Sequence changes in a minibinder against a Myxococcia DUF1257 domain-containing protein

Target sequence: MNKMKKKIAHDWNCRILSCACRPTQLAEHDMSHFTTVETKIKNIARLEQVLEELGHKFTKAEAGQKVLVKGYLGQTTEADLVIHASKTYEIGVNIDAETGSATFVADWEFIEQTAGYDQGEFTRGVMQRYAYHTVKDEISKRGYTLEEETVDDDNHIHVTVSSWSD

Starting binder: QFFPYLKFKQKGGAPRHTLTIQPLKDVEDYSELDKFNEEMKPLYDEFIEEFDKQKGAKKASKKLKKLGKEIEKKQNKFIKDNPQYFPNQ

This is the structural model for those sequences.
Amino acid sequence: MNKMKKKIAHDWNCRILSCACRPTQLAEHDMSHFTTVETKIKNIARLEQVLEELGHKFTKAEAGQKVLVKGYLGQTTEADLVIHASKTYEIGVNIDAETGSATFVADWEFIEQTAGYDQGEFTRGVMQRYAYHTVKDEISKRGYTLEEETVDDDNHIHVTVSSWSD
Amino acid sequence: QFFPYLKFKQKGGAPRHTLTIQPLKDVEDYSELDKFNEEMKPLYDEFIEEFDKQKGAKKASKKLKKLGKEIEKKQNKFIKDNPQYFPNQ
Repeated sequence: MNKMKKKIAHDWNCRILSCACRPTQLAEHDMSHFTTVETKIKNIARLEQVLEELGHKFTKAEAGQKVLVKGYLGQTTEADLVIHASKTYEIGVNIDAETGSATFVADWEFIEQTAGYDQGEFTRGVMQRYAYHTVKDEISKRGYTLEEETVDDDNHIHVTVSSWSD
Repeated sequence: QFFPYLKFKQKGGAPRHTLTIQPLKDVEDYSELDKFNEEMKPLYDEFIEEFDKQKGAKKASKKLKKLGKEIEKKQNKFIKDNPQYFPNQ
């Protein structure tokens, strides 16, 4: 297999799952309640699609600008995209200029109290749908036929493909 | 973290595989998963390379079937050896 086919095979197996990294620990002398979750998400359009599918409302910053992310006691931070998780508390998405990877920043304690989910639930849900769409796009790119896609009672996503369509 | 489980299938028609995307438990240390993924990388690459060769084929090659069985065996062993990652129902 040439380098292009090997790269595609690698992407299929290695890019299906990206795991949120550990939140940035609050500095000992920092009163901020915002913490950052790093991800390996680089396809921002796909992230936006995932957010829409999960029912998350969000606002994108205009080019060259930032939007404000609401935190505890009127505290704010800046982000490239803000997810309106609740009336009072929001989740920001920042795109790392060097890596192009998305990070989530929020006051997660208060998200948990108001949005009906915590950091783990949000991150798992987003990453699951993101991985699903990554797989579907690779299927289409490789010319595979998608034969089955289901979600079972344990919230496992099953995708069955054939190497060709008859 | 998610665990992609690959299962090869051949029941008439084109060769198939199913990818199951399973959420893992939130844990502090995913080092065993990272090690498994590194060890499995060449095997997954070889499977996909062989799977791509099956375009137009009515039956999976013997090599593809063997790779599928080996992958399934290793994935099952990892799940058995690392229950800390997997929800128990």

All structures, and the effects of every change, are inferred from computational predictions rather than measured.

Step 1. Arg16Asn changes a residue in the binder's second strand that forms a salt bridge with target Glu147 and rests against Thr160, Val161 and Ser162. The variant is predicted to perform far worse than its parent, the starting design, which is kept. No reliable binding arrangement emerges. Asparagine is short and neutral, so it probably supplies neither the charge pairing nor the reach of arginine.

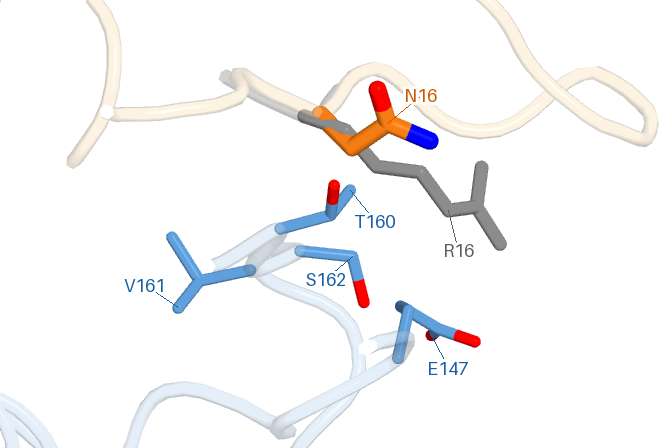
Arg16Asn beside target Glu147, Thr160, Val161 and Ser162, with the old side chain gray, the new one orange and target residues blue. These views use one predicted model apiece and draw its polar contacts as dashes; the text counts only contacts that most of the models share.

Step 2. Phe2Glu + Thr20Ile alters a loop residue lying against target Met127 and Gln128, and a strand residue that touches target His156 and hydrogen-bonds to His158. The variant is expected to surpass the parent in binding, and replaces it. The binder shifts: its Glu2 has no lasting contact, Ile20 meets both histidines, and Ile21 gains contacts with target Gln128 and Tyr132. Isoleucine suits a strand and may cover the histidine rings better, but either change could be responsible.

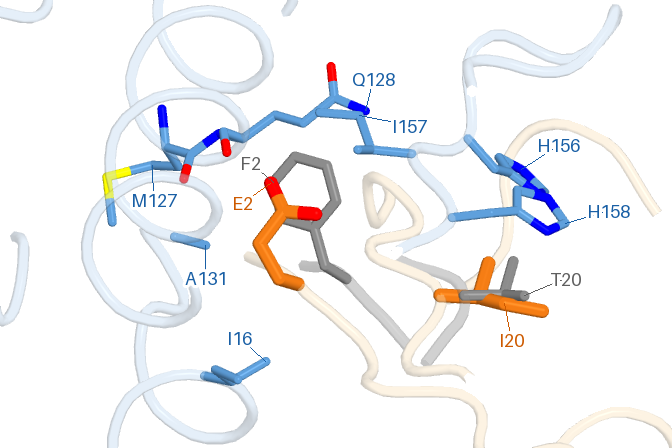
Phe2Glu + Thr20Ile, with target residues including Met127, Gln128, His156 and His158.

Step 3. Gln22Arg changes the loop residue just past the binder's second strand, which leans on target His156. The variant should bind more tightly than the parent, and is carried forward. Arg22 keeps that contact, while a shift brings binder Gln54, Lys55 and Ala57 into contact with target Trp164. The flat guanidinium group may sit well against the histidine ring.

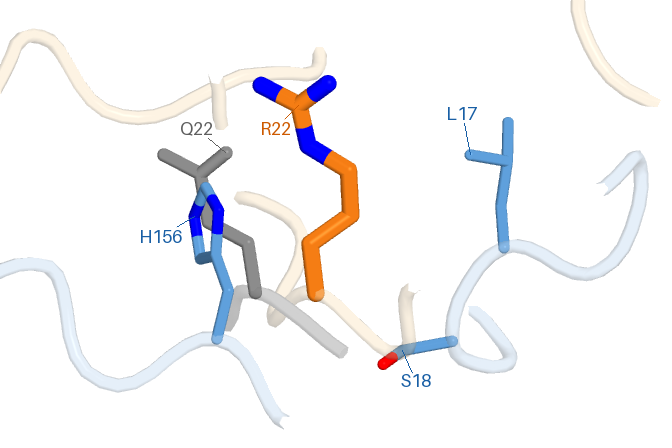
Gln22Arg with target Leu17, Ser18 and His156.

Step 4. Ile21Val + Ile79Arg alters a strand position and a helix position. Binder Ile21 nestles against target Ala131, Tyr132, Val135 and Ile157, with backbone hydrogen bonds to Gln128 and Ile157; binder Ile79 has no stable target contact. The variant is predicted to perform far worse than the parent and is dropped. It cannot be placed on the target with confidence. Valine may underfill the hydrophobic patch, or arginine may disturb the binder's own fold; this step cannot separate them.

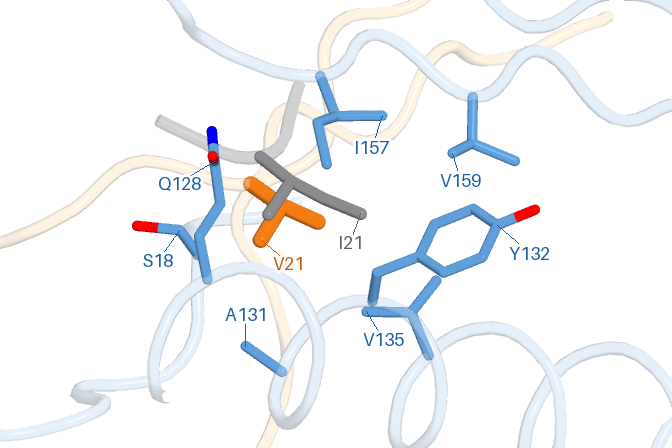
Ile21Val with target residues including Ala131, Tyr132, Val135 and Ile157.

Step 5. His17Met changes a strand residue that touches target Val161 and pairs with its backbone. The variant is expected to bind better than the parent and takes its place. Met17 retains both interactions and also reaches target Tyr144 as the binder shifts. A flexible, nonpolar side chain probably suits the valine and the aromatic ring better than polar histidine does.

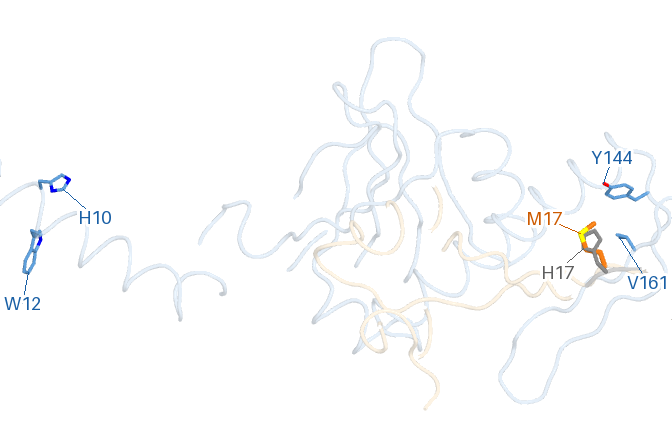
His17Met with target His10, Trp12, Tyr144 and Val161.

Step 6. Asp34Ser changes a residue in the binder's first helix that forms a salt bridge with target Lys40. The variant should bind about as well as the parent, which is retained. Ser34 makes no persistent target contact, while binder Asp26 gains a hydrogen bond to target Gln119. The bridge may contribute little, or the new bond may offset its loss.

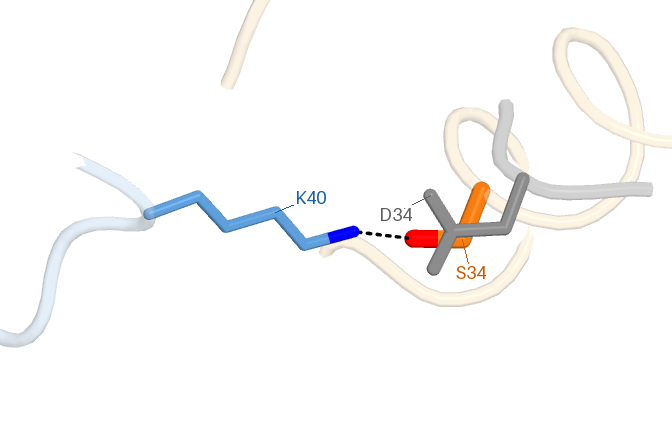
Asp34Ser with target Lys40.

Step 7. Phe3Arg changes a loop residue near the binder's amino terminus with no consistent target contact. Against the target, the variant is predicted to perform worse than the parent, so Phe3 stays. Arg3 finds no partner either, though the binder moves and its Arg16 picks up target Thr160. The contacts do not explain the decline.

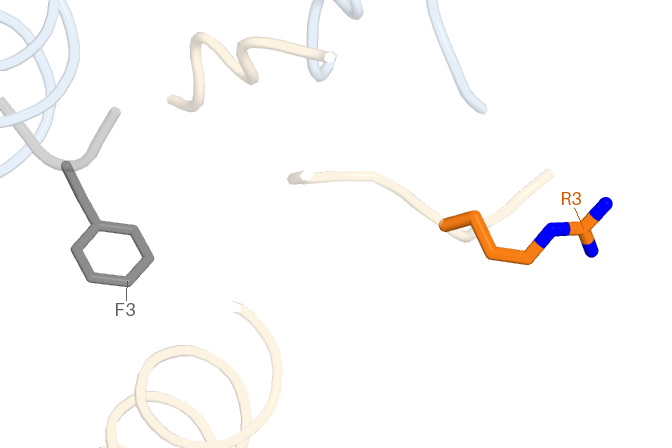
Phe3Arg, with the parent laid onto the variant's pose and no target residue near enough to draw.

Step 8. Ile21Pro changes the strand residue that lies against target Ala131, Tyr132 and Val135 and hydrogen-bonds through its backbone to Gln128 and Ile157. The variant is expected to fall far short of the parent in binding, and is discarded. Its placement on the target is uncertain. Proline lacks an amide hydrogen and constrains the backbone, so it likely disrupts strand pairing as well as the hydrophobic fit.

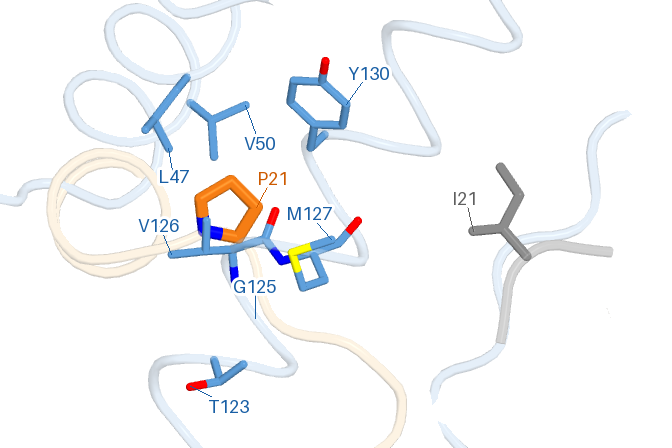
Ile21Pro laid onto the parent's pose, with target residues including Thr123, Val126, Met127 and Tyr130.

Step 9. Asp29Phe changes a binder loop residue that has no regular partner on the target. The variant should bind much less tightly than the parent, and is set aside. Phe29 is likewise unengaged, but the binder shifts, and its Arg16 trades packing against target Glu147 and Ser162 for Thr160. The effect seems indirect, perhaps through a change in the loop's shape.

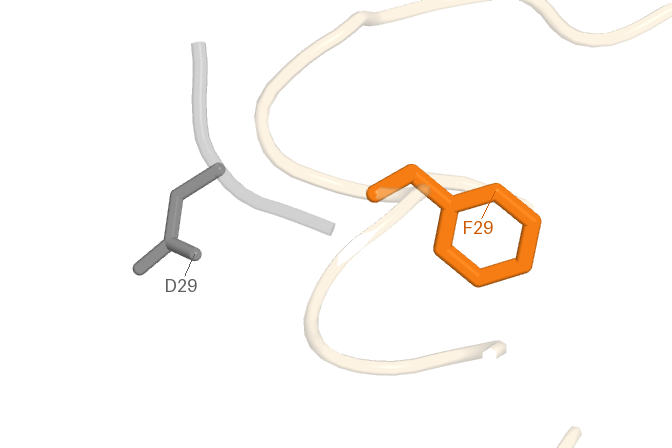
Asp29Phe, with the parent laid onto the variant's pose and no target residue within drawing range.

Step 10. Pro15Met changes a strand residue that only grazes target Ser162 and Trp164. The variant is predicted to perform far worse than the parent, so proline stays. Met15 rests on target Ser163 and pairs with its backbone. Elsewhere, binder Ile21 loses target Tyr132 and Val135, and the bridge to target Lys40 disappears. Closer pairing at one end of the strand may cost hydrophobic packing at the other.

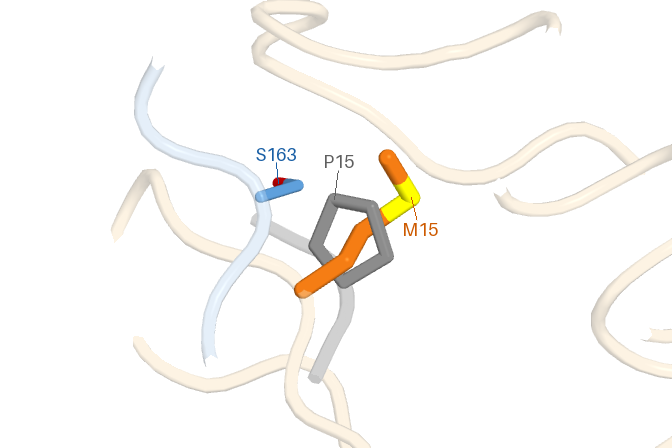
Pro15Met with target Ser163, the parent overlaid on the variant's pose.

Step 11. Arg22Pro + Phe51Tyr alters the loop residue on target His156 and a first-helix residue that sits against target Tyr144, Ser162 and Ser163. The variant is expected to fall well below the parent in binding, and neither change is kept. Both positions retain their packing partners, and Tyr51 hydrogen-bonds to the target backbone at Val161 and Ser163. However, binder Asp52 and Lys55 lose their packing against target Tyr144 and Trp164, respectively. Losing arginine, stiffening the loop or accommodating the hydroxyl could each be costly.

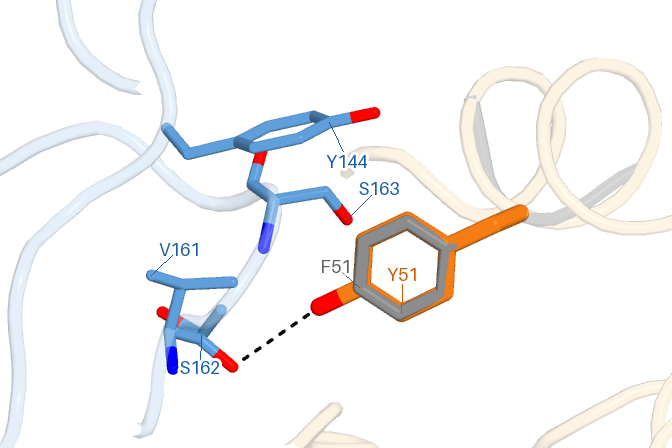
Phe51Tyr with target Tyr144, Val161, Ser162 and Ser163, the parent overlaid on the variant's pose.

Step 12. Phe51Leu + Lys55Ile replaces the ring against target Tyr144, Ser162 and Ser163, and the loop lysine against target Trp164. The variant should bind far more weakly than the parent, which stands. Both new side chains touch only target Tyr144, and binder Lys58 takes up Trp164. Binder Met17 loses target Tyr144, and binder Ile21 loses target Val135. The branched side chains may reorganize packing around the tyrosine, though neither can be blamed alone.

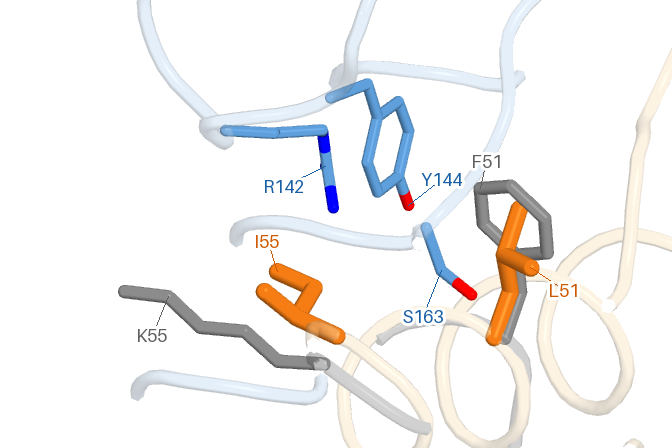
Phe51Leu + Lys55Ile with target Arg142, Tyr144 and Ser163, the parent overlaid on the variant's pose.

Step 13. Ile20Phe + Arg22Ala changes the strand residue on target His156 and His158 and the loop residue that shares His156. The variant is predicted to perform much worse than the parent and is not kept. Both positions keep their partners, but the binder shifts, separating its Arg16 from target Ser162 and its Lys55 from target Trp164. Phenylalanine may be too bulky, alanine too small, or both.

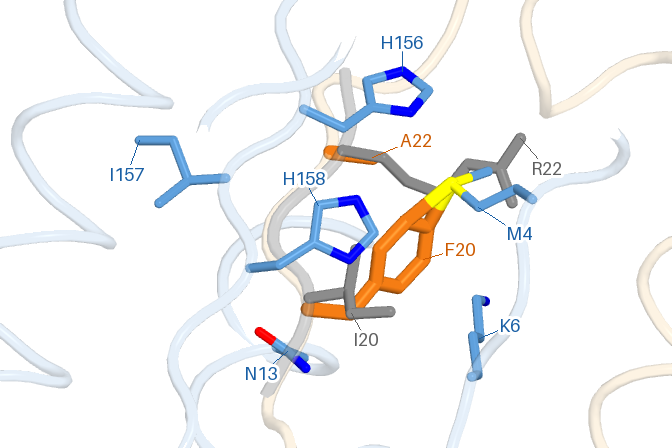
Ile20Phe + Arg22Ala with target residues including His156, Ile157 and His158, the parent overlaid on the variant's pose.

Step 14. Ile21Phe enlarges the strand side chain facing target Ala131, Tyr132 and Val135. The variant is expected to fall far short of the parent in binding, so isoleucine remains. Phe21 preserves these contacts and the backbone hydrogen bonds, and adds packing against target Ile157. The contacts alone do not account for the loss; a rigid ring may fit this patch less comfortably than a branched chain.

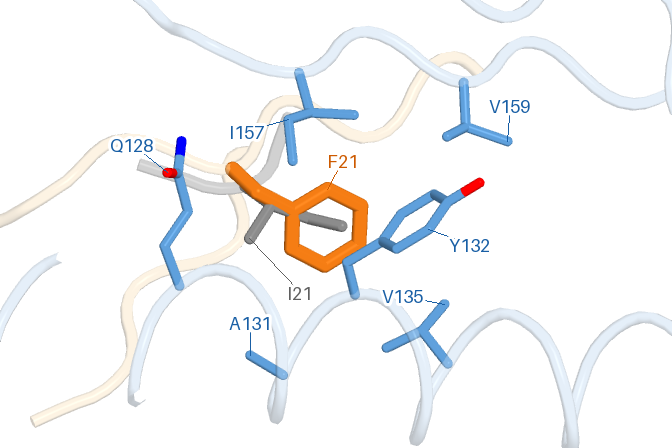
Ile21Phe with target Gln128, Ala131, Tyr132, Val135, Ile157 and Val159.

Step 15. Arg22Lys puts a different positive side chain at the loop position touching target His156. The variant should bind less tightly than the parent, and arginine is retained. Lys22 still meets the histidine, now joined by binder Pro23, while binder Asp34 loses its bridge to target Lys40. Charge alone seems insufficient, which suggests that the shape of the guanidinium group matters.

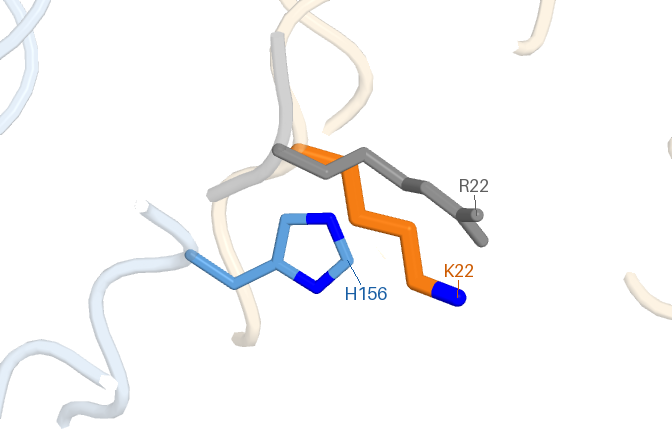
Arg22Lys with target His156, the parent overlaid on the variant's pose.

Step 16. Arg22Ile places a branched, nonpolar side chain at the same position beside target His156. The variant is predicted to perform far worse than the parent and is dropped. Binder Ile22 and Pro23 both touch the histidine, so no lost partner explains the result. Taken with glutamine and lysine, it suggests a preference for a long, polar side chain, especially arginine.

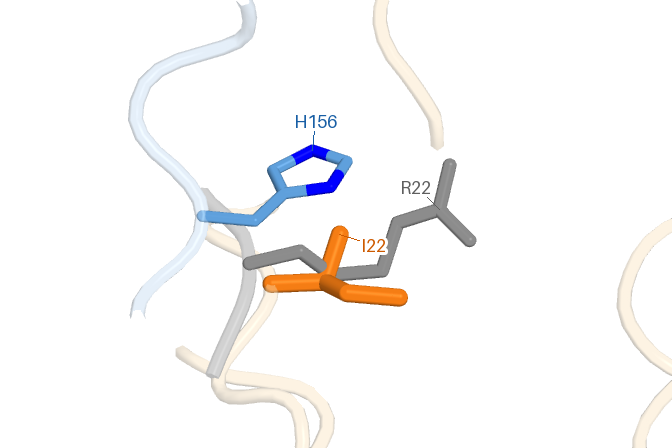
Arg22Ile with target His156, the parent overlaid on the variant's pose.

The best design is the one from step 5, carrying Phe2Glu + His17Met + Thr20Ile + Gln22Arg. It is predicted to bind far better than the starting design, and its interface is modelled with confidence.

Final binder: QEFPYLKFKQKGGAPRMTLIIRPLKDVEDYSELDKFNEEMKPLYDEFIEEFDKQKGAKKASKKLKKLGKEIEKKQNKFIKDNPQYFPNQ

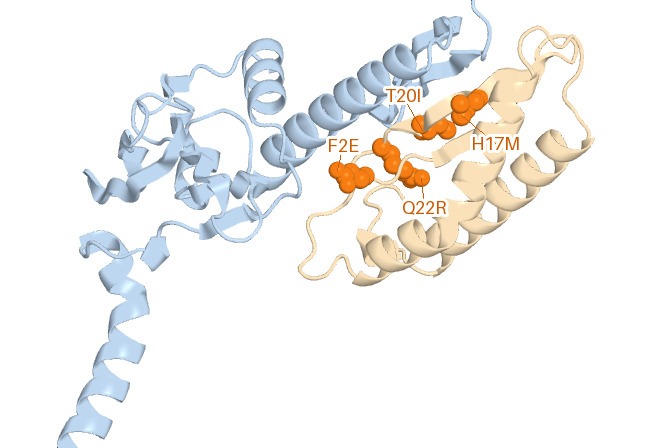
The whole final complex, with the target pale blue, the binder pale orange and side chains that differ from the start as orange spheres.

The predictions favor a binder strand that pairs with the target's backbone, joining binder positions 17, 19 and 21 to target Val161, Val159 and Ile157. Along it, they favor arginine at 16 for the salt bridge to target Glu147, methionine at 17 against target Tyr144 and Val161, and isoleucine at 21 against the target helix bearing Ala131, Tyr132 and Val135. Just beyond the strand, arginine at 22 is the best partner tried for target His156. Binder Ile20 covers target His156 and His158, though its benefit is seen only together with Phe2Glu.

A second patch sets binder Phe51 against target Tyr144, Ser162 and Ser163, binder Asp52 against target Arg142 and Tyr144, and binder Lys55 against target Trp164. The case for keeping Phe51 and Lys55 rests on combined changes only. The salt bridge from binder Asp34 appears dispensable.

The predictions disfavor asparagine at binder position 16, proline or phenylalanine at 21, and lysine or isoleucine at 22. They also favor keeping binder Phe3, Pro15 and Asp29 over the replacements tried, although these residues have little or no contact with the target. Extra local contacts, like those of binder Met15 and Phe21, seem to count for less than a good fit along the whole strand.